The target is a DUF1876 domain-containing protein from Actinomycetota, and the sequence shown may be just one domain of it. The binding site spans a set of strands and an adjoining helical surface.

Target sequence: MTHTWNVTVQLFDADDLVREGRLTTAHAVLTTSAGTTLEAHGEARRNPDDPPVPEIGEELATARALRDLADRLLAATSDDIAAFEHHPVHLDA

The binder is an antibody Fv whose heavy chain (HC) and light chain (LC) are each numbered sequentially, not by an antibody scheme.

Starting design: VH: QVQLVQSGAEVKKPGASVKVSCKASGYTFTTYFIHWVRQAPGQGLEWMGYIFPENGYTKYNEKFRGKATMTSDTSASTAYMELSSLRSDDTAVYYCARLSPSSRALGYWGQGTTVTVSS VL: DIVMTQSPSTLSASVGDRVTITCKASQDIRKYLAWYQQKPGKAPKLLISDASTLESGVPSRFSGSGSGTEFTLTISSLQPDDFATYFCQQNFYQPWTFGQGTKLEIK

Backbone model:
């Protein structure tokens, strides 16, 4: 049986007039096949003196959002395991 | 400019129910979770749970499971929280909130809705 | 549930003072800690996320530090606008939990 989970990432960049490319943020949402939904965030800040390379900021913010999502998913799994600590629990890897 | 505008104060008798609304504007309503937080008079803040408007998924703090029911109407860009079987210890200010675009913390808050339960 | 304990509960200070508020978590929450400011009759205002990241528009006199289980909020030179109640919050484990608050009062 195949289960599909979906992750969406929404990216926000700095305003184009004054603050272009200084801060890129990513908002990630995981939706599992059971409907469980998790929200996570990532950002990339650039030194004002660094060259503006927008695609690097988006990649870094996205990577950090996905890492935050993974960490939150592991935290949820750890809570579930702790709740069943007095019973055998077998997780497939 | 993101705004969360909540419905007005409510005075209710024990045993009644109340439905608080939170109308969102300035962003795509379905893309962010709406969190609910309560604050009893003179006390701290308690996270009640959230709803994801895109699919209606809810997660409740177990303390409020059975007391609170979170829903949303995507066509109205509005989230709702209904409190049932009201008791005097449900008297509080109820806030809706959303993540900041620049952080993983609650950066946008409604103005709060005071619910008073008295006989 | 993760218990967040703030100290002190009340702090009296004067304009220009450096103040520090402490928040302890009952277990390791890494850097998943936020600080909020709340004035009477108003919604909380986010100051700091991820223990030390200043929210846009927040004055630089506010700073945060810590990781794991111990965190601090520091105001380097207190201004009249800073008299309020401050809450820490962990947002890693659900349910998300807040500290009981620290009321910062004028001396």
């Amino acid at each position: 049986m195949t289960h599909t989970w979906n992750v969406t990432v929404q990216l926000f960049d700095a305003d184009d007039l004054v603050r272009e490319g200084r801060l890129t943020t990513a908002h990630a949402v995981l939706t599992t096949s059971a409907g469980t939904t998790l929200e996570a965030h990532g950002e990339a800040r650039r030194n004002p003196d660094d060259p503006p390379v927008p695609e690097i900021g988006e990649e870094l913010a996205t990577a950090r959002a996905l890492r935050d999502l993974a960490d939150r998913l592991l935290a949820a799994t750890s809570d579930d395991i702790a709740a069943f600590e007095h019973h055998p629990v077998h997780l497939d890897a | 400019q993101v705004q969360l505008v909540q419905s007005g104060a409510e005075v209710k008798k024990p045993g009644a129910s109340v439905k608080v609304s939170c109308k969102a504007s300035g962003y795509t309503f379905t893309t962010y979770f709406i969190h609910w937080v309560r604050q009893a008079p003179g006390q701290g803040l308690e996270w009640m749970g959230y709803i994801f408007p895109e699919n209606g998924y809810t997660k409740y703090n177990e303390k409020f499971r059975g007391k609170a029911t979170m829903t949303s109407d995507t066509s109205a860009s509005t989230a709702y929280m209904e409190l049932s079987s009201l008791r005097s210890d449900d008297t509080a200010v109820y806030y809706c909130a959303r993540l900041s675009p620049s952080s993983r913390a609650l950066g946008y808050w409604g103005q709060g809705t005071t619910v008073t339960v008295s006989s | 549930d993760i218990v967040m304990t703030q100290s002190p509960s009340t702090l009296s200070a004067s304009v220009g003072d450096r103040v520090t508020i402490t928040c302890k978590a009952s277990q390791d929450i890494r850097k998943y800690l936020a600080w909020y400011q709340q004035k009477p009759g108003k919604a909380p205002k986010l100051l700091i996320s991820d223990a030390s990241t200043l929210e846009s528009g927040v004055p630089s006199r506010f700073s945060g530090s810590g990781s794991g289980t111990e965190f601090t909020l520091t105001i380097s030179s207190l201004q009249p606008d800073d008299f309020a109640t401050y809450f820490c919050q962990q947002n890693f484990y659900q349910p998300w939990t807040f500290g009981q608050g620290t009321k910062l009062e004028i001396k």

All structures and binding effects described here are computed, not measured in a laboratory. At the start, the HC loops lie mainly against target strand residues such as His27, Thr37, Glu39 and His41, while the LC faces helical Asp68, Asp71, Arg72 and Ala75. Each step makes two mutations in the parent sequence, the best design up to that point.

What is the predicted binding consequence of tyrosine in place of both HC Phe33 and LC Arg30? Decline, and a large one. In the parent sequence, HC Phe33 in CDR-H1 rests against target Thr37, Leu38 and Glu39, and LC Arg30 in CDR-L1 forms a salt bridge with target Asp71. The variant cannot be placed reliably on the target, so its contacts offer no explanation. Both mutations are dropped.

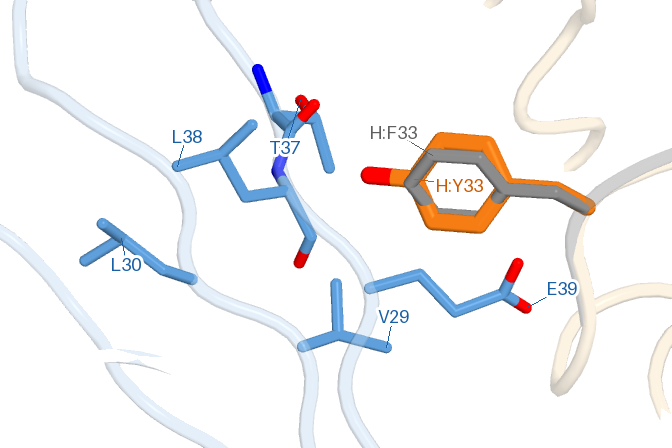
Tyrosine (orange) in place of HC Phe33 (gray), overlaid on the parent pose beside target Thr37, Leu38 and Glu39 (blue). Only one of the repeated predictions is pictured each time, with dashes for its possible hydrogen bonds; the text counts only contacts that most of the models share.

Is a variant with asparagine in place of HC Tyr32 and isoleucine in place of LC Tyr93 predicted to outperform the parent sequence at binding? No, it underperforms badly and is discarded. The HC ring lies against target His27, and the LC ring, in CDR-L3, against target Ala75. Losing aromatic surface may matter at either spot, but the variant has no dependable pose to check.

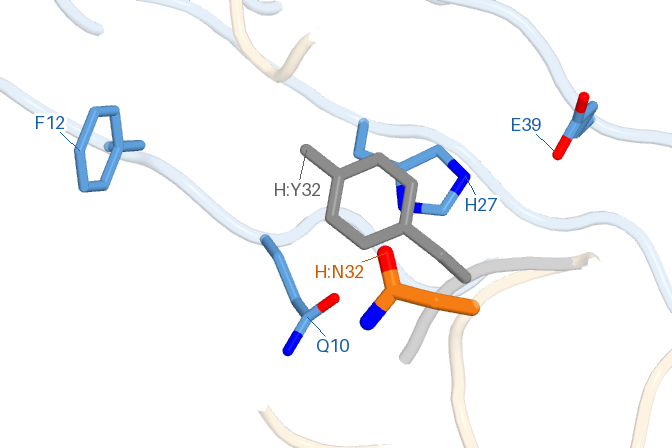
Asparagine in place of HC Tyr32, with target Gln10, Phe12 and His27.

Would you expect aspartate in place of HC Phe52 and leucine in place of LC Phe92 to loosen the binder's hold? Yes, the predicted hold loosens greatly, and the parent sequence stays. HC Phe52 in CDR-H2 covers target Val29 and Thr37, while LC Phe92 meets target Asp71, Arg72 and Ala75. A carboxylate beside a valine is plausibly costly, though no trustworthy pose emerges to support this.

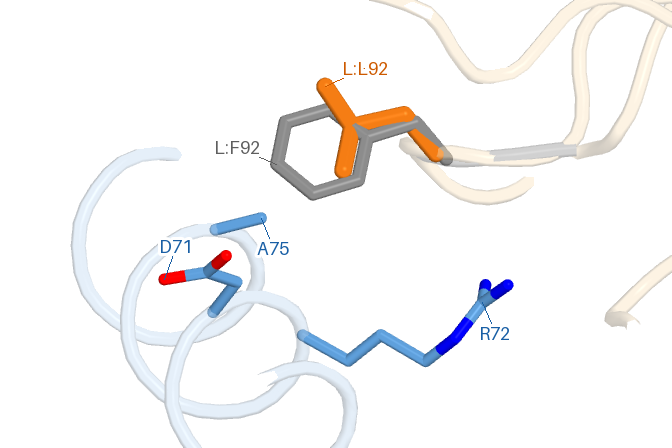
Leucine in place of LC Phe92, overlaid on the parent pose near target Asp71, Arg72 and Ala75.

Can alanine in place of HC Phe33, with valine in place of HC Tyr57, be regarded as beneficial for engaging the target? No, the pair is predicted to be highly detrimental and is not kept. HC Tyr57 lies along target Gly35, Thr36 and Thr37, and HC Phe33 continues that cover to target Glu39. Removing both rings may leave too little to hold this strand, although the variant's placement is uncertain.

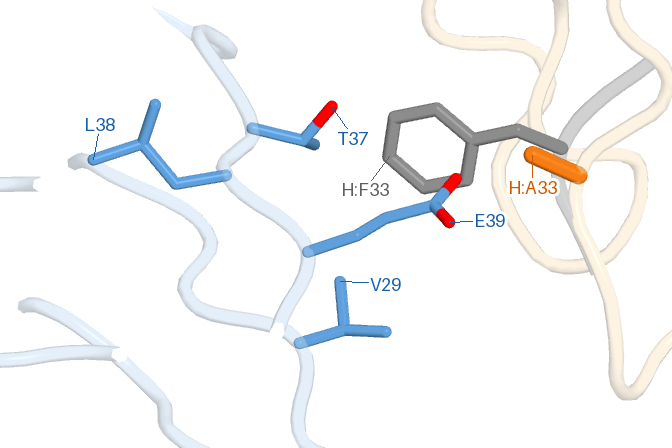
Alanine in place of HC Phe33, with target Val29, Thr37, Leu38 and Glu39.

Good or bad for predicted binding: asparagine in place of HC Arg104 and leucine in place of LC Phe92? Good, and both enter the parent sequence. HC Arg104 in CDR-H3 contacts target His41 and forms a salt bridge with target Asp68, but sits close to the positive target Arg72. Neutral asparagine only grazes these residues, so relief of repulsion may outweigh the lost bridge. LC Leu92 still meets target Asp71 and Ala75, and LC Tyr32 gains a hydrogen bond to that aspartate. Neither mutation can take sole credit.

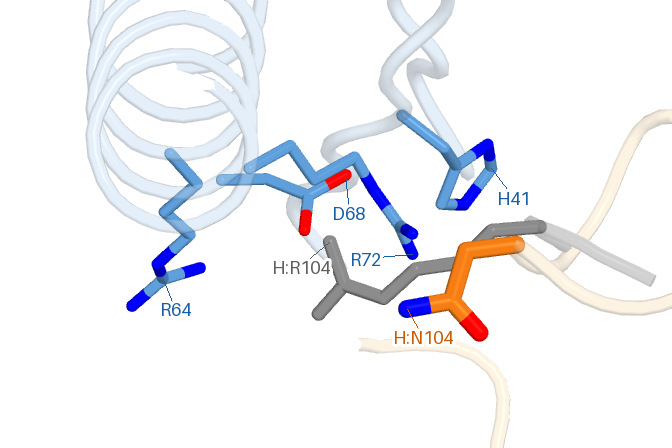
Asparagine in place of HC Arg104, among target His41, Asp68 and Arg72.

What verdict describes the predicted binding effect of tyrosine in place of both LC Arg30 and LC Leu92? Decline, a steep one, so neither stays. LC Tyr30 gives up the salt bridge to target Asp71 and finds no lasting partner, while LC Tyr92 touches the same residues as leucine. The lost bridge is the visible cost, but it need not be the cause.

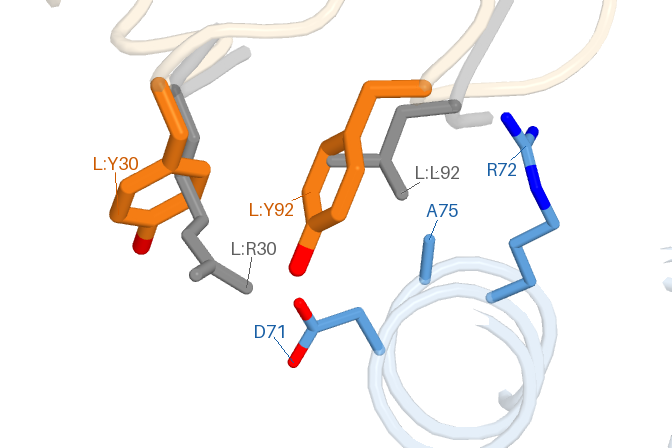
Tyrosines in place of LC Leu92 and LC Arg30, near target Asp71, Arg72 and Ala75.

Does leucine in place of HC Phe52, with asparagine in place of HC Ser102, beat the parent sequence in modelled binding? No, they perform about alike, and the parent is retained. HC Leu52 only brushes target Val29 and Thr31, while HC Thr31 gains a hydrogen bond to target Gln10. HC position 102 bonds to target His41 through its backbone, which may be why that link survives a new side chain.

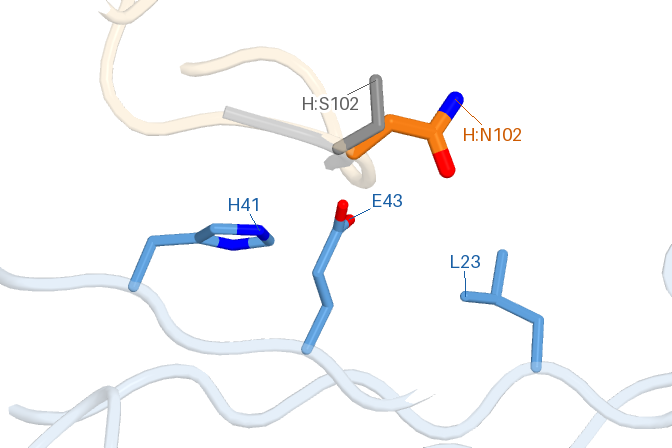
Asparagine in place of HC Ser102, with target Leu23, His41 and Glu43.

Should proline in place of HC Ser102 and phenylalanine in place of LC Tyr93 loosen the hold on the target? No, the computed hold is essentially unchanged, and neither is adopted. Proline keeps the backbone bond to target His41 and adds contact with target Leu23 and Glu43, to no evident net benefit. Phenylalanine still rests on target Ala75, a contact that seems not to need the hydroxyl.

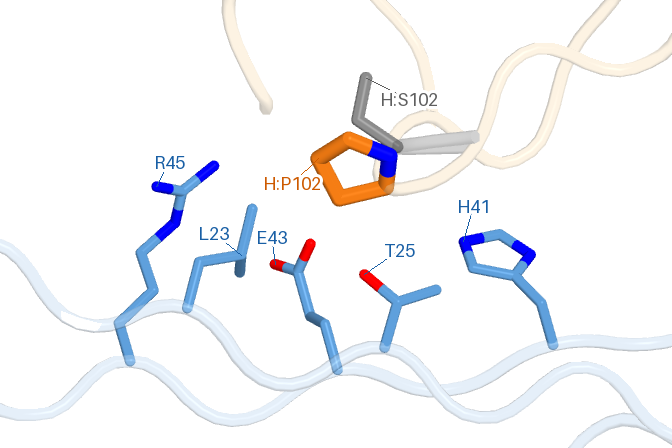
Proline in place of HC Ser102, with target Leu23, His41 and Glu43.

Does isoleucine in place of LC Tyr32, with phenylalanine in place of LC Tyr93, count as beneficial for target engagement? No, it is predicted to be detrimental and is set aside. LC Tyr32 hydrogen-bonds to target Asp68 and Asp71 and lies against target Arg72. Isoleucine cannot make those bonds and scarcely reaches the arginine. Since LC Phe93 again keeps its contact, the isoleucine is the likelier cause.

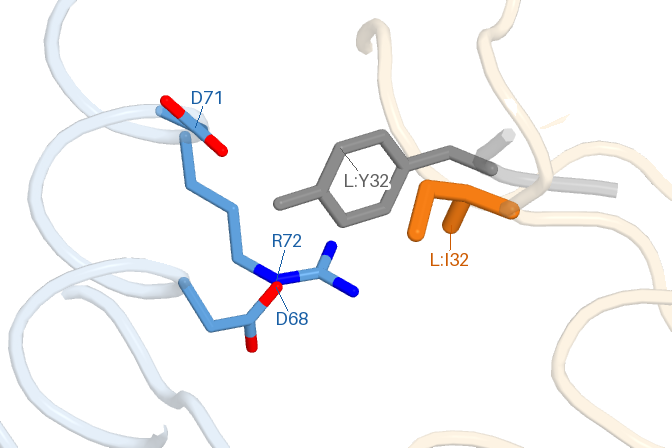
Isoleucine in place of LC Tyr32, facing target Asp68, Asp71 and Arg72.

Is leucine in place of HC Ser103, with lysine in place of LC Tyr32, good or bad for binding? Bad, by prediction, so the parent sequence stands. Leucine loses the backbone hydrogen bond to target His41. Lysine forms a salt bridge with target Asp68, but abandons target Asp71 and brings positive charge near target Arg72. This patch of mixed charge may suit a neutral, polar ring better.

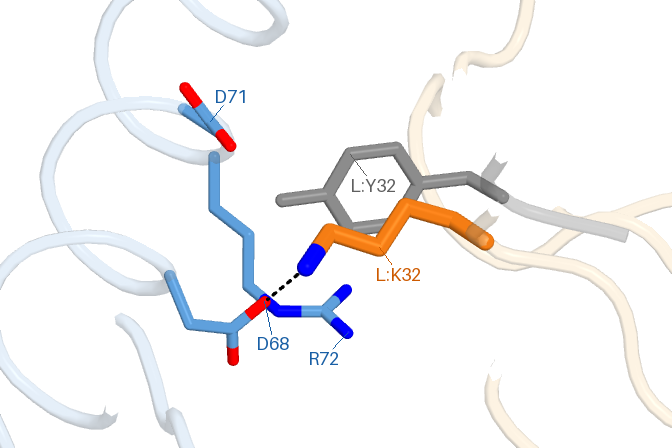
Lysine in place of LC Tyr32, facing target Asp68, Asp71 and Arg72.

What follows for predicted binding with aspartate in place of HC Asn104 and phenylalanine in place of LC Tyr93? Decline, severe, and the pair is rejected. Aspartate bonds to target His41 and forms a salt bridge with target Arg72, yet it approaches the negative target Asp68, and the pose shifts. Either charge at HC position 104 thus finds a like-charged neighbour, which may explain why the asparagine design fares better.

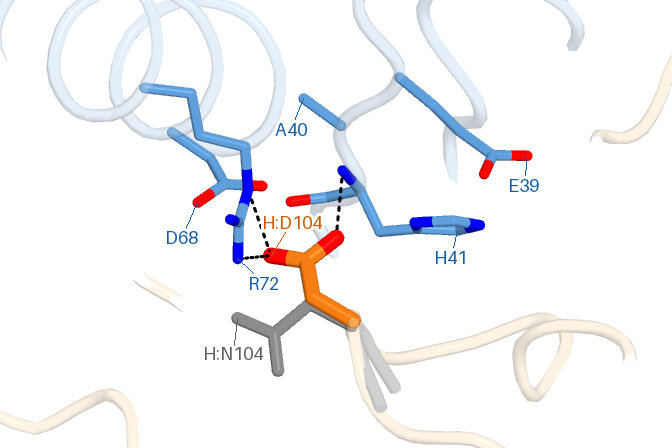
Aspartate in place of HC Asn104, among target His41, Asp68 and Arg72.

Would glutamine in place of LC Asn91 and aspartate in place of LC Leu92 outperform the parent sequence at binding? No, the variant is predicted to fall far short and goes no further. In the parent, LC Asn91 hydrogen-bonds to target Arg72, and LC Leu92 sits against target Asp71 and Ala75. The new aspartate might repel target Asp71, but without a reliable pose this is conjecture.

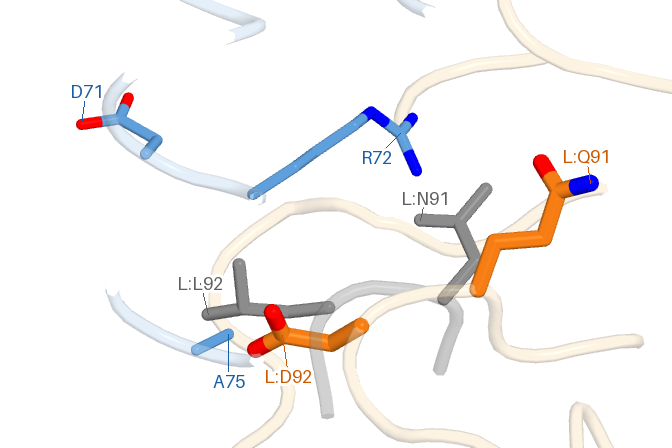
Aspartate in place of LC Leu92 and glutamine in place of LC Asn91, near target Asp71, Arg72 and Ala75.

Would you expect a looser hold with alanine in place of HC Phe33 and proline in place of LC Arg30? No, the predicted hold tightens, and both are carried forward. Alanine sheds the ring's contacts but keeps the backbone bond to target Glu39, while proline forfeits the salt bridge to target Asp71. Elsewhere, HC Phe52 now reaches target Glu39, and HC Leu99 and the HC Ser100 backbone engage target His41, suggesting that the loops settle differently. HC Ala33 fares poorly alongside HC Val57, so its effect may depend on the surrounding sequence.

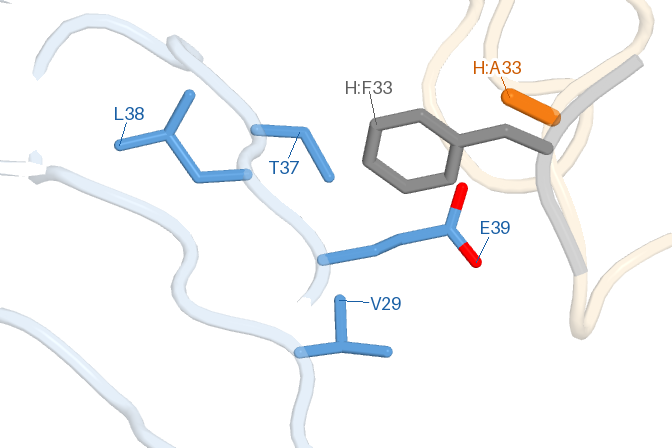
Alanine in place of HC Phe33, beside target Val29, Thr37, Leu38 and Glu39.

Can alanine in place of HC Leu99 and arginine in place of HC Pro101 be considered beneficial for engagement? Yes, they are predicted to be beneficial together and join the parent sequence. Alanine largely withdraws from target Glu39 and His41, and arginine, like the proline, only skims the target. Any gain appears indirect: HC Ser102 now meets target Glu43, and HC Asn104 adds contact with target Glu39 and a backbone bond to target His41, although HC Ala33 loses its backbone bond.

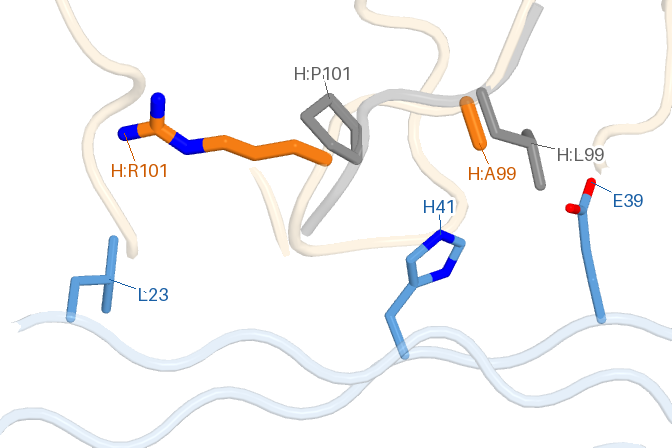
Alanine in place of HC Leu99 and arginine in place of HC Pro101, with target Leu23, Glu39 and His41.

Good or bad for modelled binding: tyrosine in place of HC Asn55 and aspartate in place of LC Asn91? Bad, and neither is kept. Tyrosine trades a hydrogen bond to target Thr37 for contact with target Thr31. Aspartate keeps the backbone bond to target Arg72 and turns the side-chain hydrogen bond into a salt bridge. The lost threonine bond may be the cost, or the added charge may suit this acid-rich helix poorly.

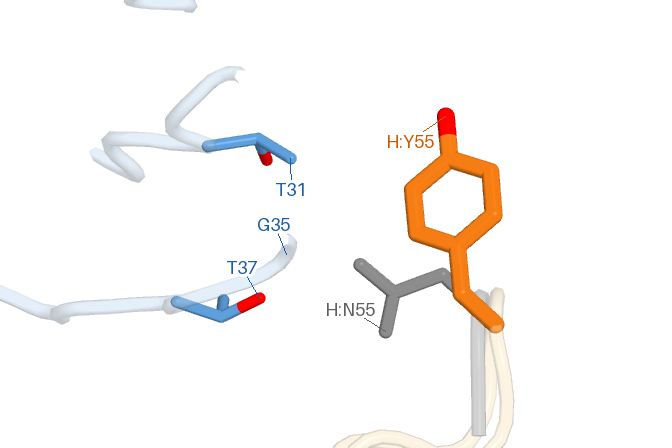
Tyrosine in place of HC Asn55, near target Thr31, Gly35 and Thr37.

The best design in the series carries HC Ala33, Ala99, Arg101 and Asn104 with LC Pro30 and Leu92. It is predicted to bind far better than the start, and its interface is modelled with confidence.

Final design: VH: QVQLVQSGAEVKKPGASVKVSCKASGYTFTTYAIHWVRQAPGQGLEWMGYIFPENGYTKYNEKFRGKATMTSDTSASTAYMELSSLRSDDTAVYYCARASRSSNALGYWGQGTTVTVSS VL: DIVMTQSPSTLSASVGDRVTITCKASQDIPKYLAWYQQKPGKAPKLLISDASTLESGVPSRFSGSGSGTEFTLTISSLQPDDFATYFCQQNLYQPWTFGQGTKLEIK

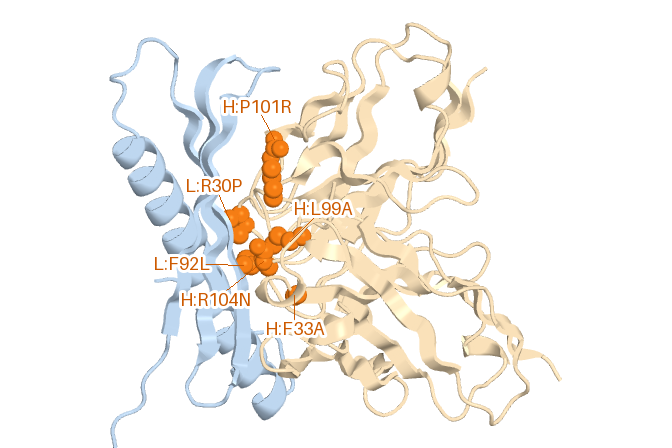
The final complex, with the target pale blue, the binder pale orange and side chains that differ from the start as orange spheres.

Along the target's strands, the predictions favor a binder with aromatic cover and hydrogen bonds: HC Tyr32 on target His27, HC Tyr57 along target Gly35 to Thr37, and HC Tyr50 and Asn55 bonded to that threonine. HC position 52 appears to want a hydrophobic side chain near target Val29. CDR-H3 holds target His41 largely through backbone bonds, and does best with neutral, polar asparagine at HC position 104.

On the helical side, they favor LC Tyr32 spanning target Asp68 and Asp71, LC Asn91 bonded to target Arg72, and LC Leu92 with an aromatic LC residue 93 over target Ala75. The salt bridge from LC position 30 appears dispensable. Because the mutations come in pairs, the warnings are inferences: avoid new charges beside the target's Asp68, Asp71 and Arg72 cluster, tyrosine at LC position 30, aspartate at HC position 52, and removing the rings at HC positions 33 and 57 together.